Engineer: How does a binder cover exposed hydrophobic side chains on a protein's strands while also satisfying the acids and bases around them? That is the problem posed by this site on an SbsA Ig-like domain-containing protein from Flavobacterium.

The target is: MKKITLDPSIAAVVDIENIAHNERVVINFTSDANWVGDFAFKVYNSEKKNSEIVVVNALIVQDNQMTLTLEPAPQNIPDGTKYYEISSVSTKRLLFKGSLKINR

The starting nanobody is: QVQLVESGGGLVQAGGTLKLSCAASGSTLPFNQMAWYRQAPGKQRELVASIFPSGSTYYADSVKGRFTISKDNAENTLYLRMNSLKPEDTAVYYCKAILVLNLEVYPYWGQGTQVTVSS

Analyst: Every structure and outcome here comes from a model, with no experiment behind it. Numbering runs sequentially along each chain, without an antibody scheme. Each trial is compared with the baseline, the best design so far.

Engineer: What happens when the binder's Thr57 goes to Gln in CDR2 and Leu103 to Asn in CDR3?

Analyst: Predicted affinity increases, and both swaps enter the baseline. Leu103 only grazes target Lys42, whereas Asn103 makes a backbone hydrogen bond to it and rests against target Ile53 and Val56. Thr57 has no stable contact, and Gln57 just brushes target Arg24. Better seating of CDR3 is the likelier explanation, though neither swap appears alone.

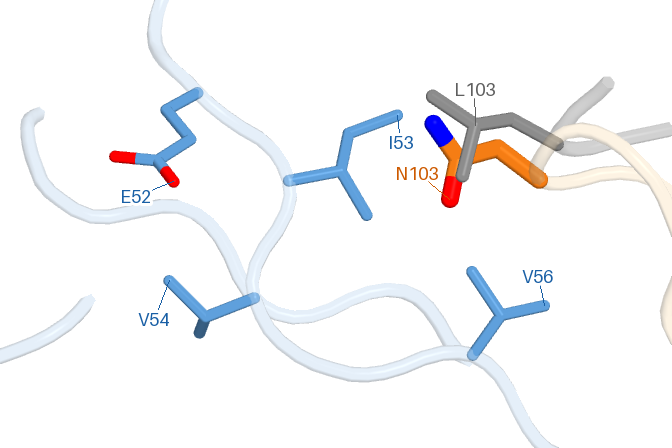
Leu103 to Asn near target Ile53 and Val56, with the old side chain gray, the new one orange and target residues blue. These views use one predicted model apiece and draw its polar contacts as dashes; the description keeps to bonds found in a majority of the models.

Engineer: How about Lys96 to Asn with Val100 to Tyr, both in CDR3?

Analyst: Predicted affinity decreases sharply, and the model cannot place the binder reliably. In the baseline, Lys96 forms a salt bridge with target Asp38, and Val100 lies against target Val56. Asn removes the charge and Tyr adds bulk, so either could be responsible.

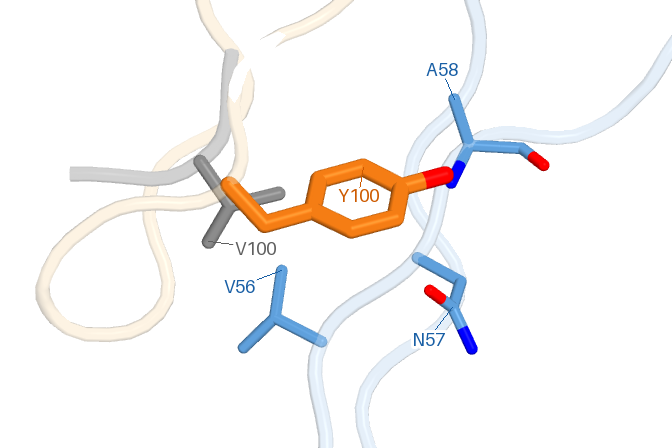
Val100 to Tyr, overlaid on the earlier pose, beside target Val56, Asn57 and Ala58.

Engineer: And Ser54 to Ala with Ser56 to Trp, in CDR2?

Analyst: Predicted affinity is essentially unchanged, so the baseline stays. Both serines lose their hydrogen bonds to target Glu71, and position 54 also leaves target Pro74. Trp56 instead lies across target Ile60 and Thr69, and that new packing may offset the losses.

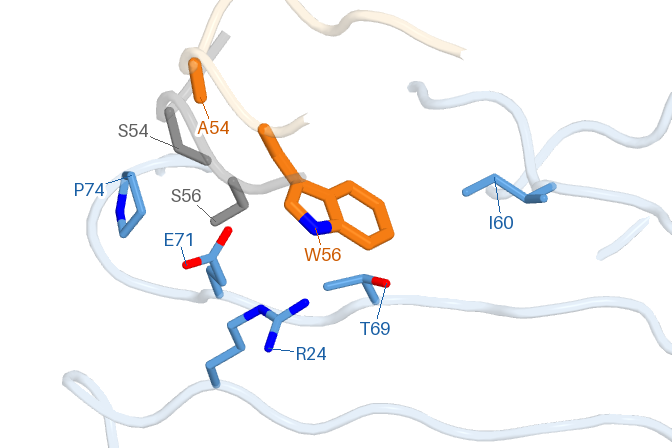
Ser54 to Ala and Ser56 to Trp among target Ile60, Thr69, Glu71 and Pro74.

Engineer: In CDR3, what about Ile98 to Val and Glu104 to Tyr?

Analyst: The pair is computed to be very unfavorable, with no dependable binding geometry. Baseline Ile98 sits against target Ala58, while Glu104 forms salt bridges to target Lys42 and Lys92. Val shortens a hydrophobic contact and Tyr leaves the lysines without their acid, and both may contribute.

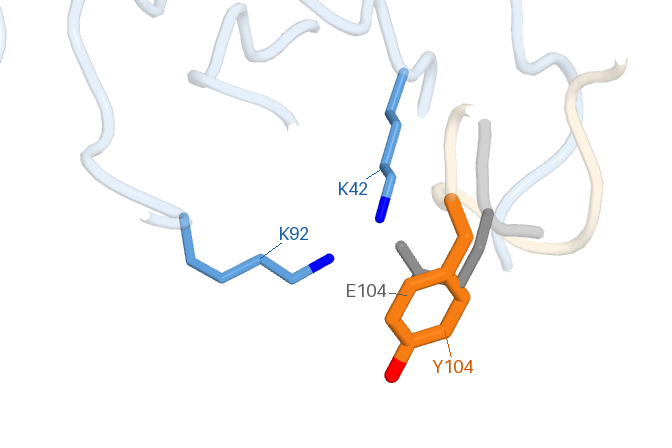
Glu104 to Tyr, overlaid on the earlier pose, near target Lys42 and Lys92.

Engineer: Suppose Asn32 goes to Arg in CDR1 and Val105 to Thr in CDR3?

Analyst: Predicted affinity decreases greatly, and the binder's placement becomes uncertain. Asn32 lightly touches target Val56 and Asn57, where Arg might be too long. Thr keeps the shape of Val105 but could bring a poorly satisfied hydroxyl against that residue's nonpolar partners, target Ala40 and Val89.

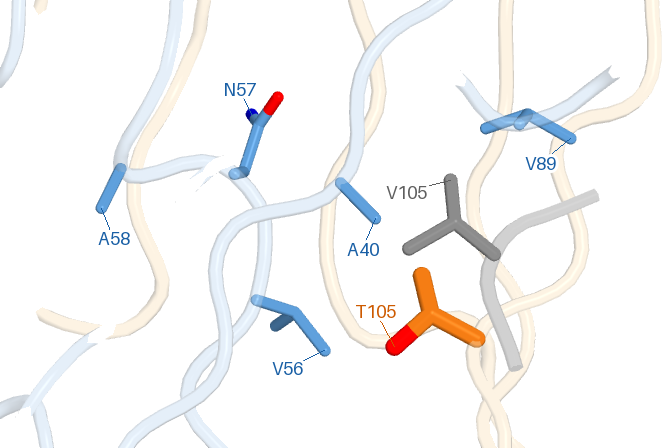
Val105 to Thr near target Ala40, Val56 and Val89.

Engineer: What follows from Phe52 to Tyr and Tyr58 to Asp, in CDR2?

Analyst: A large increase in predicted affinity, and both swaps are carried forward. The old rings both lean on target Ile60. Now Tyr52 presses against target Thr69 and hydrogen bonds to it, while Asp58 forms a salt bridge with target Arg24. Elsewhere, binder Gln33 settles against target Ala58 and framework Tyr37 bonds to the backbone of target Val61, although framework Gln44 loses its bond to target Asn34. Matching the target's polar groups seems to suit this region, but the credit belongs to the pair.

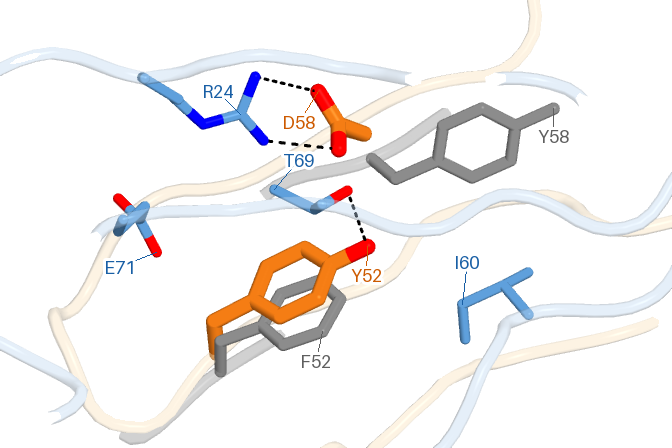
Phe52 to Tyr and Tyr58 to Asp with target Arg24, Ile60 and Thr69.

Engineer: From there, what do Ser54 to Arg and Asp58 to Gly do?

Analyst: They are computed to be strongly unfavorable. Arg54 keeps the contact with target Pro74 but loses serine's bond to target Glu71, without forming a salt bridge in return. Gly58 gives up target Arg24, and binder Tyr52 loses its bond to target Thr69. Since position 54 lost its bond without a net penalty earlier, I suspect the missing acid more.

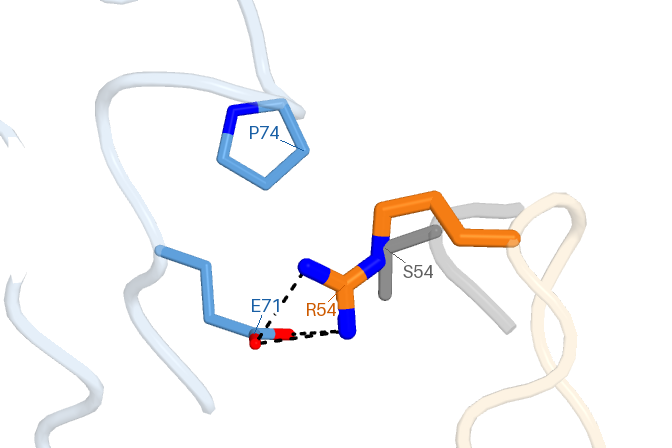
Ser54 to Arg beside target Glu71 and Pro74.

Engineer: What of Tyr52 to Gly in CDR2 with Pro107 to Thr in CDR3?

Analyst: Predicted affinity decreases steeply, and no trustworthy complex emerges. Gly removes the ring and hydroxyl that engage target Thr69. Thr replaces a proline that rests on target Asp38 and may stiffen CDR3. Lost contact and added flexibility are both plausible causes.

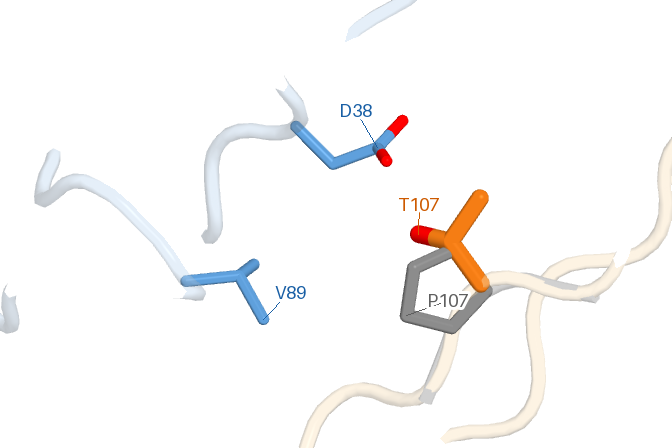
Pro107 to Thr, overlaid on the earlier pose, near target Asp38 and Val89.

Engineer: And Ser56 to Arg in CDR2 with Ile98 to Leu in CDR3?

Analyst: This trial is computed to be highly unfavorable, leaving the pose unresolved. Baseline Ser56 touches target Arg24 and bonds to target Glu71, so Arg would bring like charges close together. Leu moves the branch point of Ile98, which could spoil its fit against target Ala58.

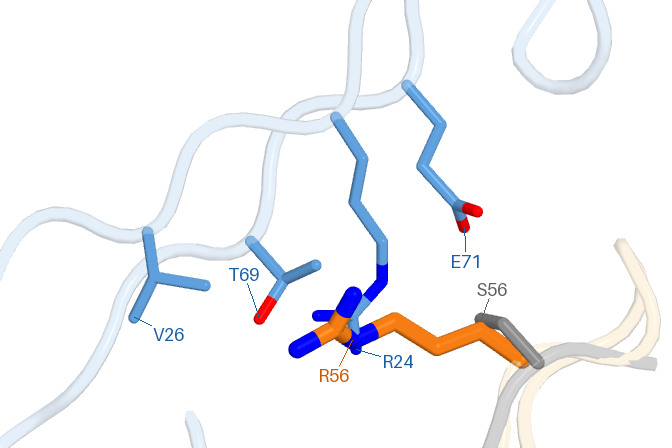
Ser56 to Arg, overlaid on the earlier pose, among target Arg24, Thr69 and Glu71.

Engineer: Within CDR2, how do Ser50 to Thr and Tyr52 to Asn fare?

Analyst: Predicted affinity decreases by a wide margin. The binder shifts, and neither new residue holds a stable contact. Gone are Ser50's faint touch on target Ile60, Tyr52's hold on target Thr69 and Gln33's packing against target Ala58. Asn can hydrogen bond, but probably lacks the reach and surface of an aromatic ring.

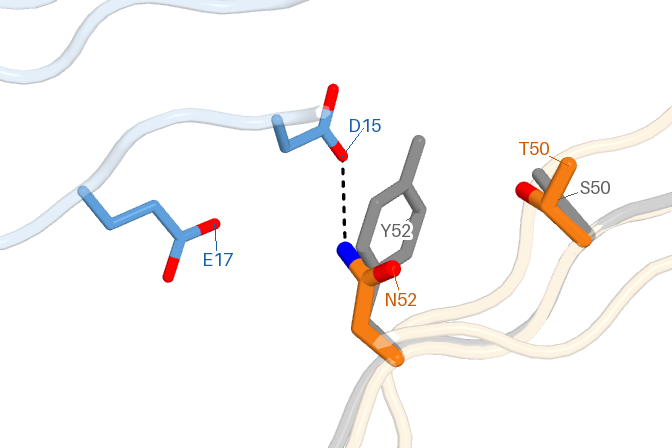
Tyr52 to Asn and Ser50 to Thr, with the old binder overlaid on the new pose, near target Asp15 and Glu17.

Engineer: What about Ser56 to Tyr in CDR2 and Val105 to Phe in CDR3?

Analyst: The decrease in predicted affinity is large, and the model settles on no clear arrangement. Tyr replaces the serine between target Arg24 and Glu71, though Trp fitted at that position in an earlier baseline. Phe may be too big for the space Val105 occupies against target Ala40 and Val89.

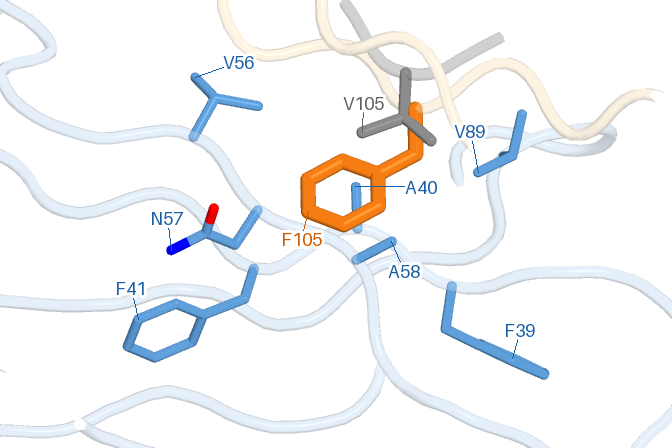
Val105 to Phe, overlaid on the earlier pose, among target Ala40, Val56, Ala58 and Val89.

Engineer: Suppose Asn32 goes to Leu in CDR1 and Asn103 to Val in CDR3?

Analyst: That is computed to be very unfavorable, with the docking left in doubt. In this baseline Asn32 hydrogen bonds to target Asn57, which a Leu side chain cannot do. Asn103 bonds to target Lys42 through backbone, so Val could in principle keep that link, but its branching may disfavor the loop shape required.

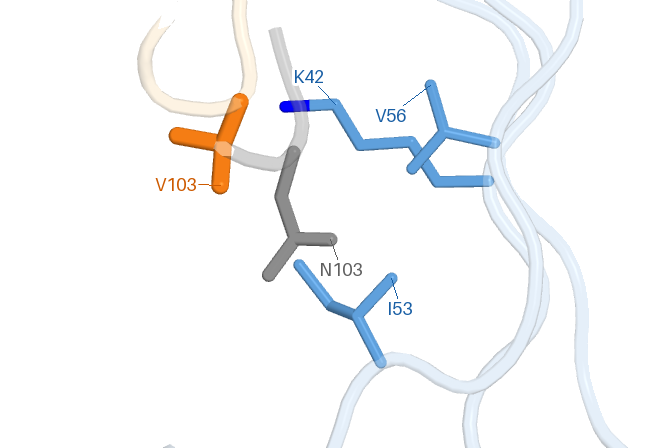
Asn103 to Val, overlaid on the earlier pose, beside target Lys42, Ile53 and Val56.

Engineer: How about Ser54 to Phe in CDR2 with Val105 to Leu in CDR3?

Analyst: Predicted affinity decreases, though less drastically. Phe54 trades the hydrogen bond to target Glu71 for packing against target Glu71, Pro74 and Gln75. Leu105 keeps target Ala40 and Val89 and adds target Val56 and Ala58. Binder Ser50 gains target Ile60, but Tyr52's bond moves from target Thr69 to the backbone of target Ala58. Packing also lapses between binder Gln33 and target Ala58, and between framework Leu47 and target Gln62. The extra bulk seems to unsettle contacts elsewhere.

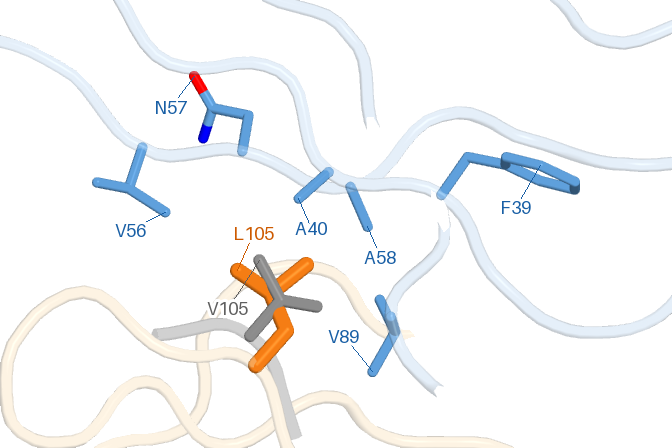
Val105 to Leu among target Ala40, Val56, Ala58 and Val89.

Engineer: And Ser56 to Tyr in CDR2 alongside Val100 to Tyr in CDR3?

Analyst: The combination is computed to be clearly unfavorable. Tyr56 lies against target Arg24 and Thr69 but loses the bond to target Glu71. Tyr100 keeps target Val56, adds target Asn57 and bonds to the backbone of target Ala58. Meanwhile binder Asp58 loses its salt bridge to target Arg24, perhaps disturbed by Tyr56. Both tyrosines can evidently be accommodated, which points toward Asn96 and Phe105 as the greater trouble in their earlier pairings.

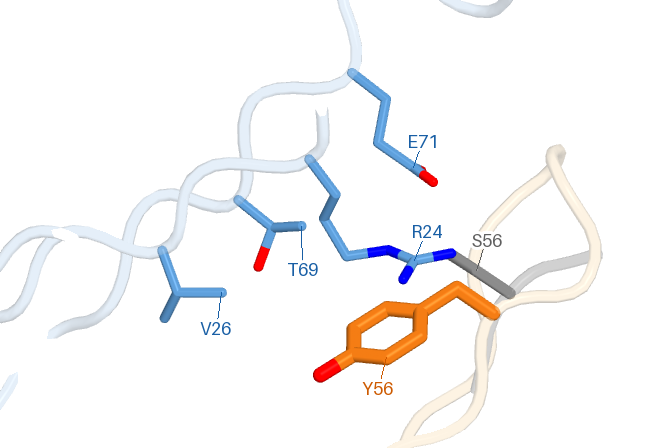
Ser56 to Tyr among target Arg24, Thr69 and Glu71.

Engineer: What happens with Ser56 to Thr in CDR2 and Ile98 to Leu in CDR3?

Analyst: Predicted affinity decreases heavily, and the binder again has no reliable position. Thr retains a hydroxyl that could serve target Glu71, and larger residues have fitted there. Leu98 appears in two such collapses, so I infer that isoleucine's shape against target Ala58 matters, although the swap is never isolated.

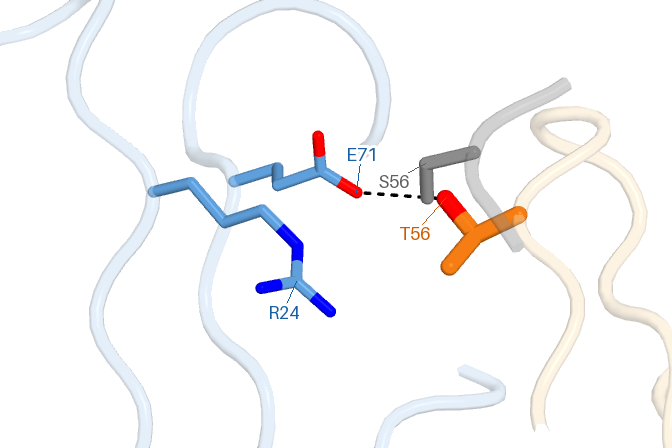
Ser56 to Thr beside target Arg24 and Glu71.

Engineer: What about Lys96 to Arg and Glu104 to Asp, in CDR3?

Analyst: They are computed to be strongly unfavorable, despite preserving both charges. Arg96 keeps the salt bridge to target Asp38. Asp104, one carbon shorter than Glu, holds target Lys42 but loses target Lys92. Reach probably matters, though that loss alone may not explain so large a decrease.

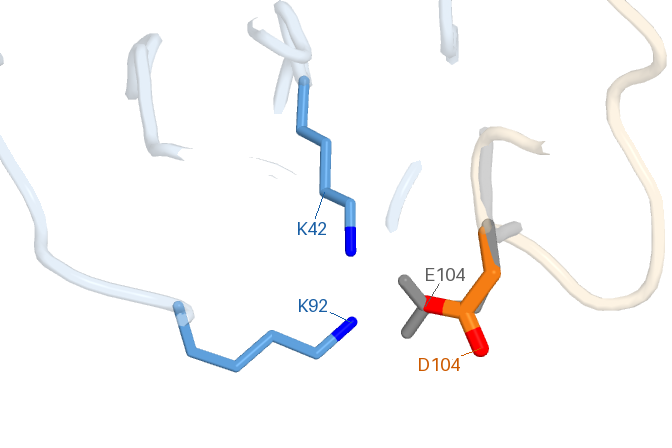
Glu104 to Asp near target Lys42 and Lys92.

Engineer: Which design comes out best overall?

Analyst: The one carrying Phe52 to Tyr, Thr57 to Gln, Tyr58 to Asp and Leu103 to Asn. Its interface is modelled with confidence, and its predicted affinity is far above the start.

Its sequence is: QVQLVESGGGLVQAGGTLKLSCAASGSTLPFNQMAWYRQAPGKQRELVASIYPSGSQDYADSVKGRFTISKDNAENTLYLRMNSLKPEDTAVYYCKAILVLNNEVYPYWGQGTQVTVSS

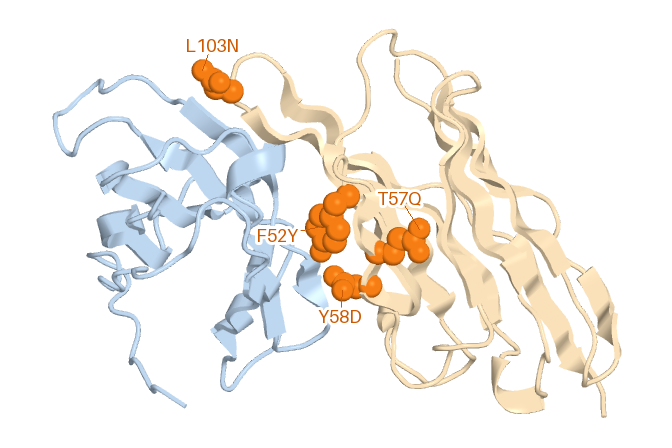
The final complex, with the target pale blue, the binder pale orange and side chains that differ from the start as orange spheres.

Engineer: So what does this target want from a binder?

Analyst: The predictions favor closely fitted aliphatic residues over its hydrophobic patch: binder Ile98 on target Ala58, Val100 on target Val56, Val105 on target Ala40 and Val89, and framework Leu47 on target Ile60. Around these, they favor opposite charges with enough reach: binder Lys96 for target Asp38, Glu104 for target Lys42 and Lys92, and Asp58 for target Arg24. Binder Tyr52 supplies a ring and hydroxyl for target Thr69, Asn32 an amide for target Asn57, and Asn103 a backbone link to target Lys42. Small serines at binder positions 54 and 56 suit target Glu71, though their bonds appear replaceable.

With the caution that every swap comes paired, the predictions argue against removing or shortening those charges, shrinking binder position 52, reshaping 98 or 105, and adding bulk that gains local contacts at the expense of polar ones nearby.